The starting design was a nanobody lying side-on against a DUF4286 domain-containing protein from Porphyromonas, touching it with framework residues as well as its three CDR loops.

Target: MDKYIYNITFHVSKAVSKEVLEYIKTSLIPIWNGYSHWDTPRLMRVHTPQEDVEAFALQYEVKSIDRLSEFNEHTDKALLLLLDAYPQKVMPFSVLMQEEVWDA

Starting nanobody: QVQLQESGGGLVQAGGSLRLSCAASAALSSLFGVGWYRQAPGKERAAAAAAYTSGNTFAADSVKGRFTISRDNAKNTVYLQMNSLKPEDTAVYYCAALVRGGIWTNYWGQGTQVTVSS

Numbering runs sequentially along each chain, not by an antibody scheme. All structures and effects described here came from computation rather than experiment.

The binder's Phe32, Tyr52 and Asn56 rested on a target helix around Leu83. Its Tyr37, Ala50, Phe58 and Trp108 covered a target strand running through Met91 and Phe93. In CDR3, Arg100 formed a salt bridge with target Asp76, while framework residues reached the target loop from Pro49 to Asp52.

## Step 1: Phe32Leu/Ala50Asp

Binder Phe32 lay against target Asp76, Leu79, Leu80 and Leu83, and Ala50 against target Met91. Predicted affinity fell when both were replaced. No reliable pose emerged, but a smaller side chain on the leucines and a charge beside methionine could each have been costly.

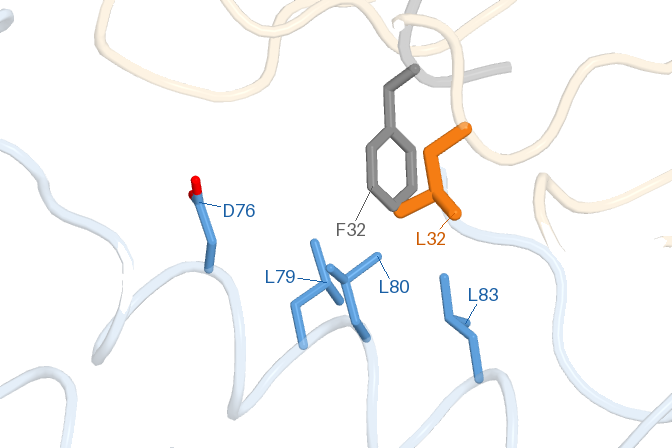
Phe32Leu beside target Asp76, Leu79, Leu80 and Leu83, with the old side chain gray, the new one orange and target residues blue. In every panel, a dashed line is a polar contact in that particular model; the text counts only contacts that most of the models share.

## Step 2: Phe32Met/Ala50Pro

The same two binder positions, facing the target's helix and Met91, took different residues. This pair also scored below the start, and its placement was uncertain. Methionine lacks a ring's broad face, and proline may have distorted the binder's strand.

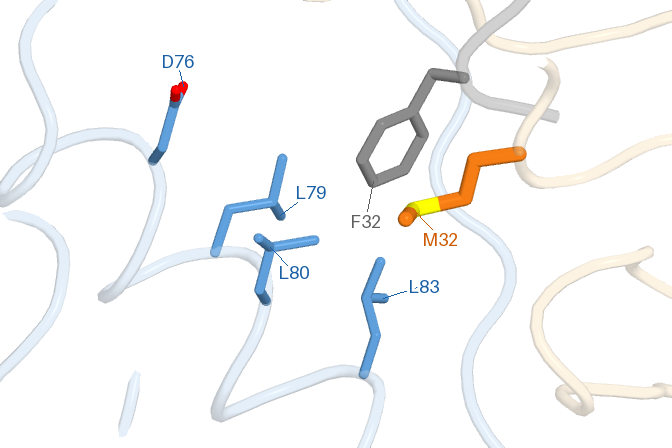
Phe32Met with target Asp76, Leu79, Leu80 and Leu83.

## Step 3: Gly35Ser/Ser54Asn

Binder Gly35 only grazed target Met91, as Ser54 did target Leu80 and Asp84. Predicted affinity rose, and this design became the running best. Ser35 now packed against Met91, while Asn54 met Leu80 and hydrogen-bonded to Asp84. Slightly longer side chains apparently closed small gaps, though their contributions were not separated.

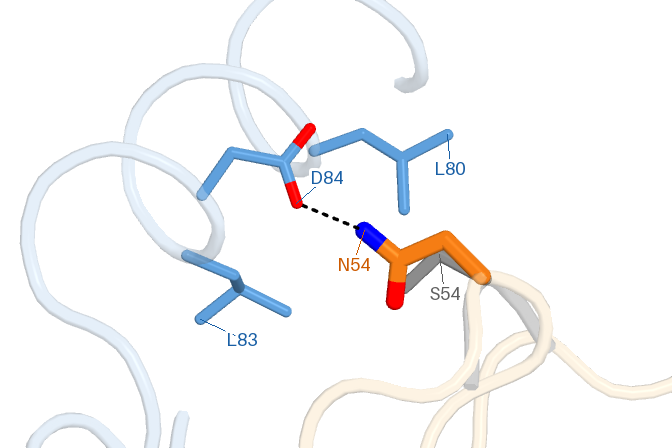
Ser54Asn with target Leu80, Leu83 and Asp84.

## Step 4: Thr57Ser/Phe58Leu

Binder Thr57 shared a backbone hydrogen bond with target Gln88, and Phe58 covered target Lys89, Val90 and Met91. The design scored far below the running best and could not be placed confidently. Serine can make the same backbone bond, so the missing ring was the likelier cause.

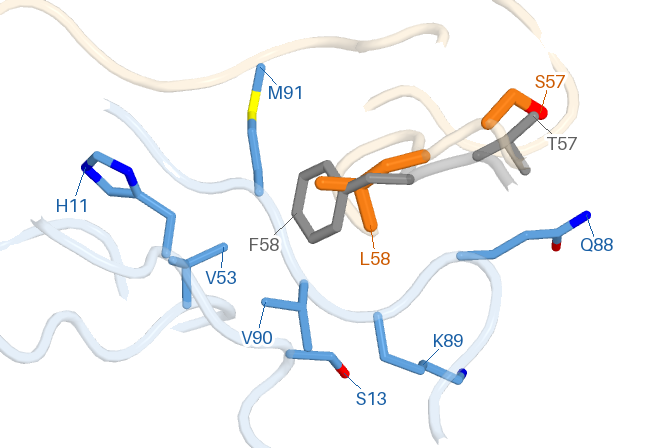
Thr57Ser/Phe58Leu near target Gln88, Lys89, Val90 and Met91.

## Step 5: Asn54Trp/Leu98Thr

Binder Asn54 touched target Leu80 and bonded to Asp84, while Leu98 brushed target Pro92 and Ser94. The edits were predicted to be harmful. Trp54 kept the Leu80 contact without the bond, Thr98 made no lasting contact, and binder Trp104 lost its backbone bond to target Ser94. Added bulk seemingly could not replace those polar links.

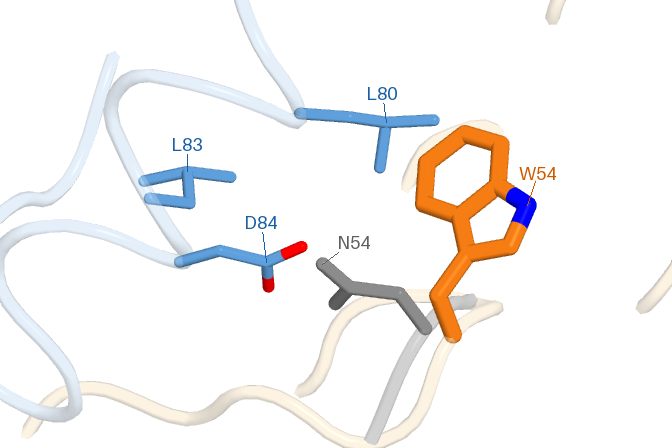
Asn54Trp with target Leu80, Leu83 and Asp84.

## Step 6: Ala59Val/Asn106Arg

Binder Ala59 lightly touched target Ser13 and Gln88, and Asn106 rested on target Phe93. Predicted affinity fell sharply. The nanobody adopted a different pose, with Arg106 salt-bridged to target Asp84 and Val59 without steady contact. The new bridge probably did not make up for the original arrangement.

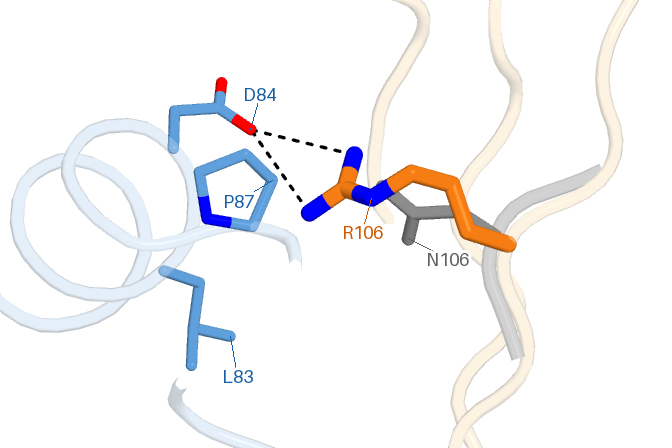
Asn106Arg near target Leu83, Asp84 and Pro87, with the earlier binder laid onto the variant's pose.

## Step 7: Asn56Pro/Arg100Leu

Binder Asn56 packed against target Leu83 and bonded to Asp84. In the running best, Arg100 only skimmed target Asp76. Predicted affinity was much lower, with no dependable pose. Proline cannot donate that hydrogen bond and may have bent CDR2, though Leu100 could share the blame.

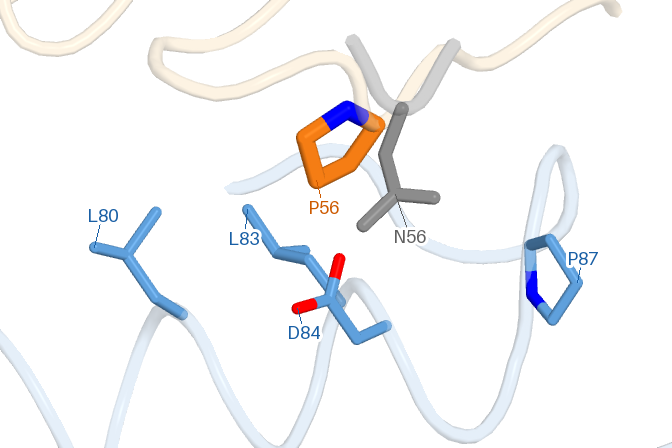
Asn56Pro with target Leu80, Leu83, Asp84 and Pro87.

## Step 8: Asn54Gln/Phe58Pro

Binder Asn54 bonded to target Asp84, and Phe58 lay along the target from Lys89 to Met91. The pair was predicted to be very harmful, and the pose was unresolved. Glutamine retains an amide, whereas proline removes the aromatic ring and constrains the backbone, making it the stronger suspect.

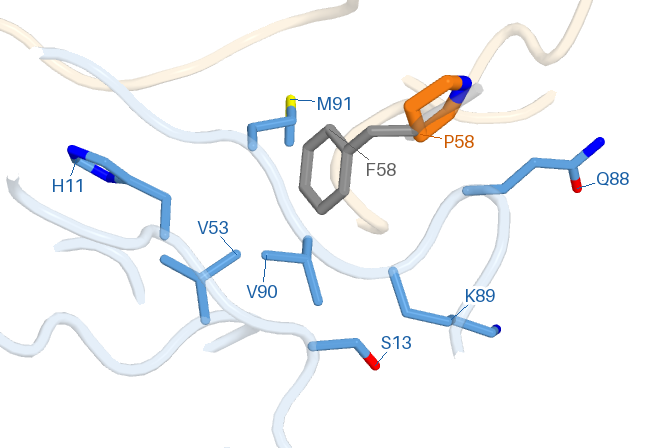
Phe58Pro near target Gln88, Lys89, Val90 and Met91.

## Step 9: Phe58Leu/Arg100Met

These edits replaced the binder's ring over target Lys89 to Met91 and its arginine at the edge of target Asp76. The result scored far below the running best, again without a trustworthy pose. Leu58 had now fared badly with two different partners, suggesting that hydrophobicity alone was insufficient there.

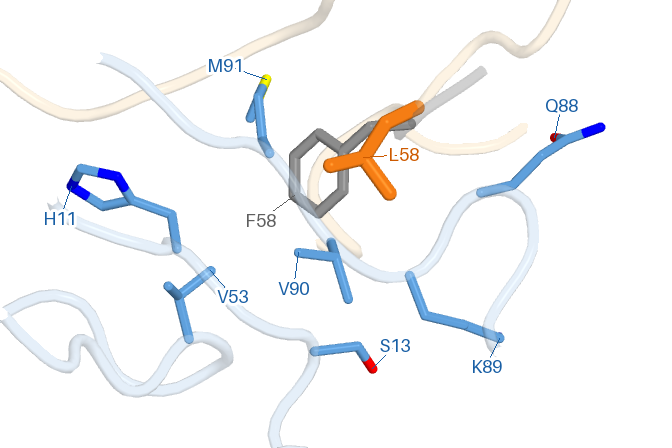
Phe58Leu with target Lys89, Val90 and Met91.

## Step 10: Arg100Lys/Asn106Arg

Binder Arg100 sat loosely by target Asp76, and Asn106 against target Phe93. Predicted affinity dropped steeply, and no pose was convincing. Lysine preserved the charge, so suspicion fell on Arg106, shared with step 6 and perhaps too long to fit beside the target strand.

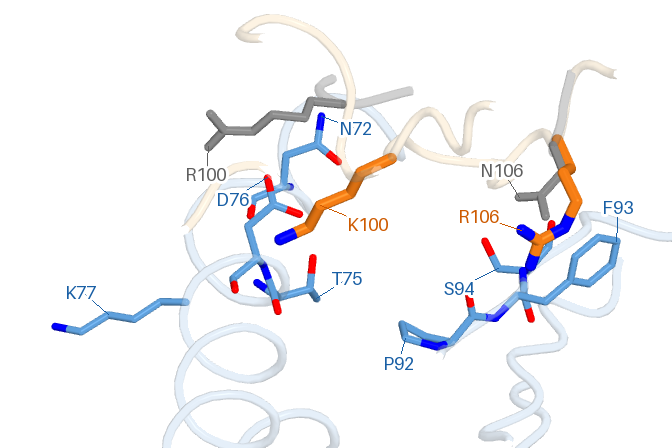
Arg100Lys/Asn106Arg near target Asp76, Phe93 and Ser94, with the variant laid onto the earlier pose.

## Step 11: Phe32Ile/Gly102Val

Binder Phe32 covered target Leu79, Leu80 and Leu83, while Gly102 grazed target Asn72. Predicted affinity was lower. Ile32 left the leucines and only brushed Asp76, although Val102 reached target Leu68 and binder Trp104 reached Leu80. Binder Ser62 also lost a bond to target Asp52, and binder Asp61 approached that like charge. Uncovering the leucines plausibly contributed.

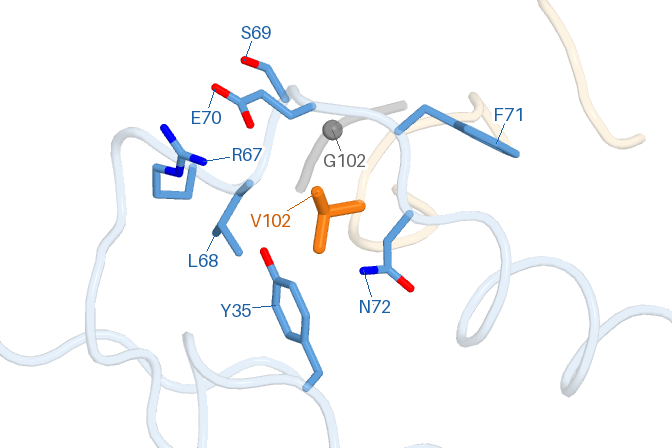
Gly102Val near target Leu68, Phe71 and Asn72, with the earlier binder laid onto the variant's pose.

## Step 12: Ser35Gly/Phe58Leu

Binder Ser35 and Phe58 both touched target Met91, with Phe58 also spanning Lys89 and Val90. Changing them was predicted to be very harmful and left the pose uncertain. The starting design had held a pose with Gly35, which again pointed to Leu58.

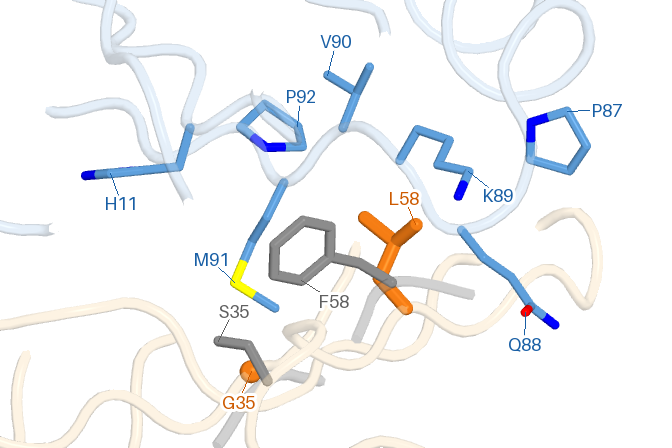
Ser35Gly/Phe58Leu near target Lys89, Val90, Met91 and Pro92.

## Step 13: Phe58Gln/Gly101Pro

Binder Phe58 lay on target Lys89 to Met91, and Gly101 had slight contact with target Asn72. This design scored far below the running best and found no clear placement. A flexible amide probably substituted poorly for the ring, and proline may also have restricted CDR3.

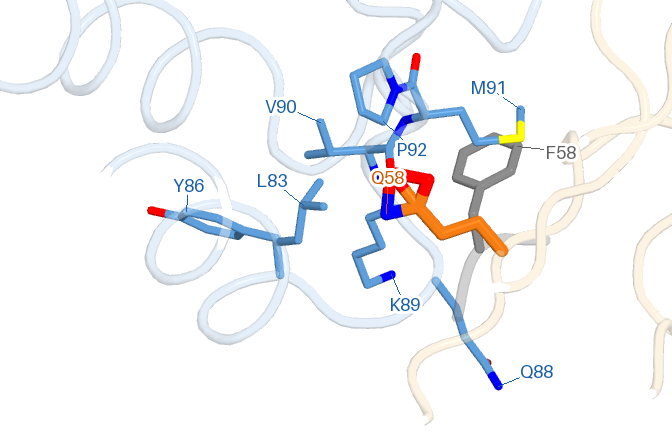
Phe58Gln with target Lys89, Val90, Met91 and Pro92.

## Step 14: Asn56Val/Phe58Asp

Binder Asn56 touched target Leu83 and bonded to Asp84, next to Phe58 on the target strand. Predicted affinity fell a long way, with no reliable pose. Valine cannot make the side-chain bond, and aspartate would bring charge toward nonpolar Val90 and Met91, so either could have mattered.

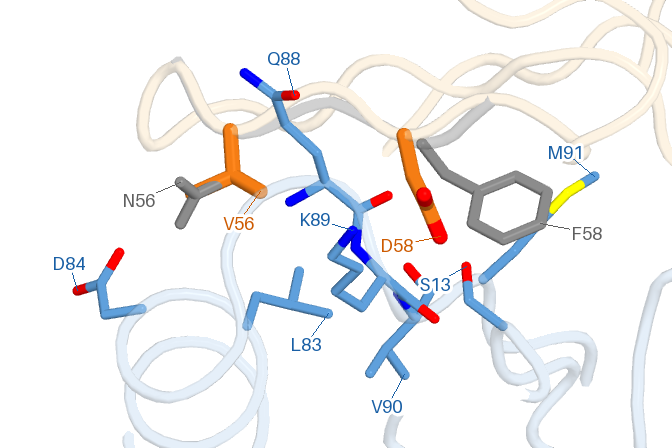
Asn56Val/Phe58Asp near target Leu83, Asp84, Lys89 and Met91, with the variant laid onto the earlier pose.

## Step 15: Gly101Asp/Ile103Val

Binder Gly101 skimmed target Asn72, and Ile103 packed against target Leu68. The pair was predicted to be helpful and was carried forward as the running best. Asp101 only brushed Leu68, but Val103 nestled among target Tyr6, Trp38, Leu68 and Phe71. The smaller side chain may have fitted this aromatic pocket better, or Asp101 may have reshaped the loop.

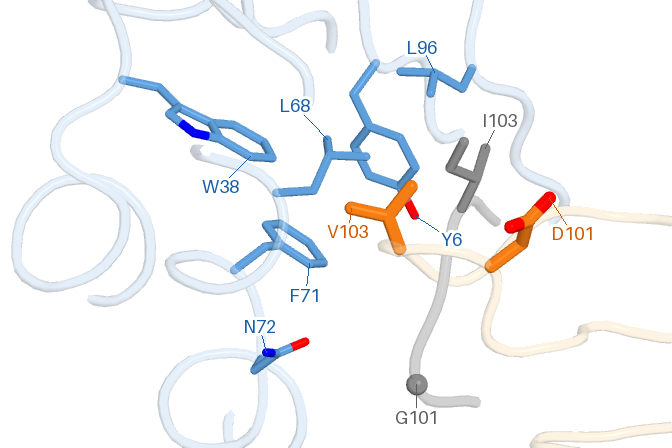
Gly101Asp/Ile103Val near target Tyr6, Trp38, Leu68, Phe71 and Asn72.

## Step 16: Asn56His/Gly102Asn

Binder Asn56 now bonded to both target Asp84 and the backbone of Leu83, while Gly102 grazed target Leu68 and Asn72. Predicted affinity fell. His56 kept the Asp84 bond and added packing against Asp84 and Pro87, but lost the backbone bond. Asn102 stayed peripheral. Asparagine's geometry may have suited position 56 better, though losing the flexible glycine could also have mattered.

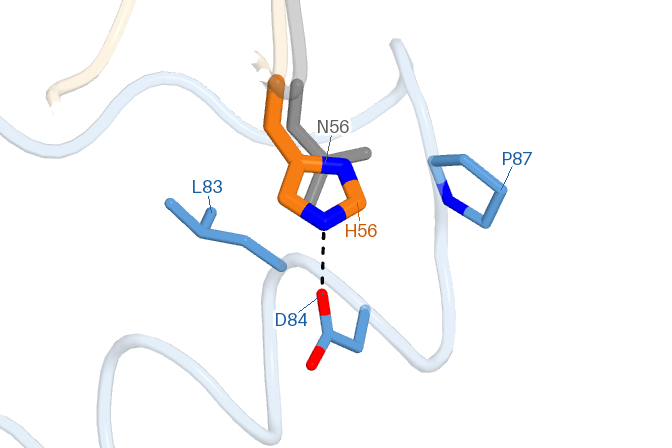
Asn56His with target Leu83, Asp84 and Pro87.

## Step 17: Arg100Ser/Val103Asp

In the running best, binder Arg100 formed a salt bridge with target Asp76, and Val103 occupied the target's aromatic pocket. The variant scored below it. Ser100 made only glancing contacts and Asp103 no steady ones. Binder Trp104 packed against target Tyr6 but lost hydrogen bonds to Tyr6 and Asp76. Losing the bridge and offering charge to a nonpolar pocket were both plausible costs.

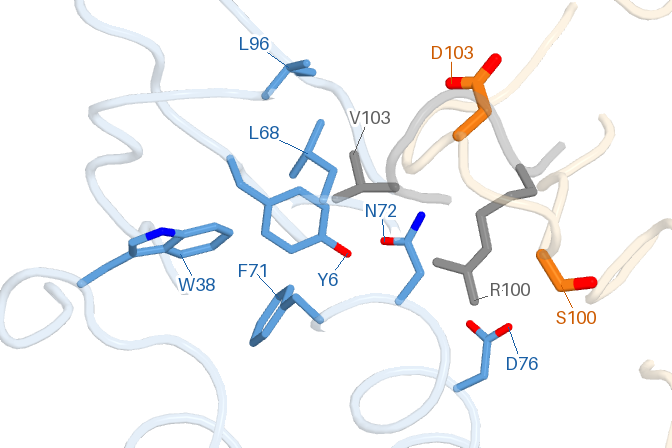
Arg100Ser/Val103Asp near target Tyr6, Trp38, Leu68, Phe71 and Asp76.

## Step 18: Leu98Asp/Arg100Pro

Binder Leu98 lightly touched target Pro92 and Ser94, and Arg100 paired with target Asp76. Predicted affinity was lower. Both replacements made only faint contacts, and the salt bridge disappeared. Binder Val103 and Trp104 lost links to target Tyr6, suggesting that CDR3 had loosened. Farther away, binder Asp61 lost its bond to target Asp52, while Ser62 gained packing there.

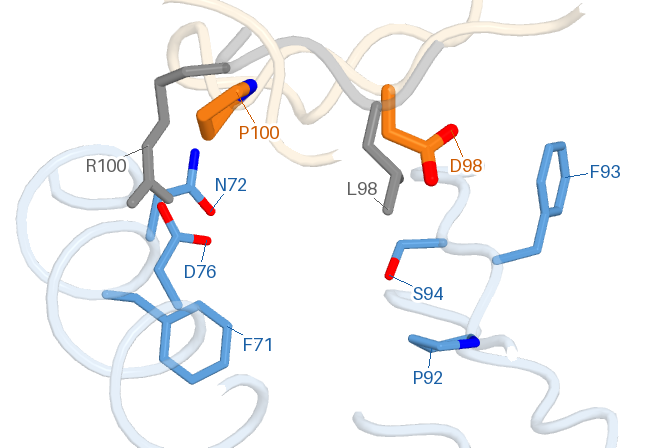
Leu98Asp/Arg100Pro near target Asp76, Pro92, Phe93 and Ser94.

## Step 19: Tyr52Phe/Asn106Gly

Binder Tyr52 packed against target Leu83, Met91 and Pro92. Asn106 touched target Phe93 and bonded to the Ser94 backbone through both its side chain and its own backbone. Predicted affinity rose, making this the running best. Phe52 kept the same neighbours, and Gly106 kept only the backbone-to-backbone bond. Binder Phe32 gained contact with target Pro92, Ala96 with Phe93, and Tyr37 a hydrogen bond to His11. Trimming a hydroxyl and a side chain may have let the surfaces settle closer.

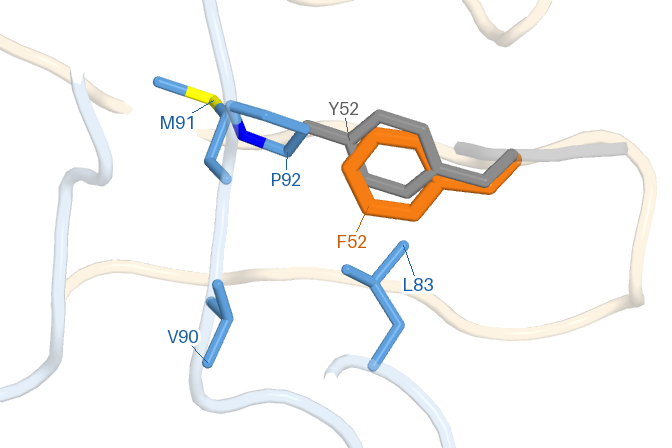
Tyr52Phe with target Leu83, Val90, Met91 and Pro92.

## The final design

The best design overall carried Gly35Ser/Tyr52Phe/Ser54Asn/Gly101Asp/Ile103Val/Asn106Gly. Its predicted affinity was far higher than that of the start, and its interface was modelled with confidence.

Final nanobody: QVQLQESGGGLVQAGGSLRLSCAASAALSSLFGVSWYRQAPGKERAAAAAAFTNGNTFAADSVKGRFTISRDNAKNTVYLQMNSLKPEDTAVYYCAALVRDGVWTGYWGQGTQVTVSS

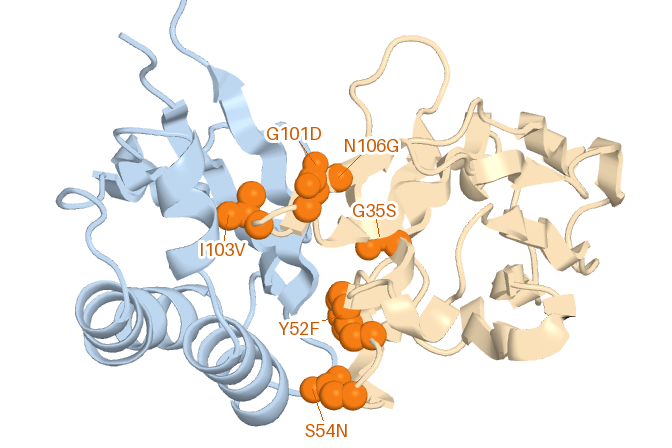
The whole final complex, with the target pale blue, the binder pale orange and side chains that differ from the start as orange spheres.

## What this target wants

Because edits always came in pairs, preferences at single positions remain inferences. The predictions favored aromatic rings on the target's nonpolar surface: binder Phe32 on the helical leucines, Phe52 between Leu83, Met91 and Pro92, and above all Phe58 along Lys89 to Met91. Small residues at binder positions 35 and 50 completed the cover over Met91. Framework Tyr37 and Trp108, never varied, met target His11 and Phe93.

Around this core, the predictions favored binder Asn54 and Asn56 bonding to target Asp84, and Arg100 pairing with target Asp76. They also favored a compact nonpolar residue at 103 for the target's Tyr6, Trp38 and Phe71 pocket, and glycine at 106, whose backbone, like that of Trp104, bonded to target Ser94.

They disfavored non-aromatic replacements at binder positions 32 and 58, arginine at 106, and aspartate facing nonpolar patches at 50, 58, 98 or 103. Every design that introduced a proline also had lower predicted affinity.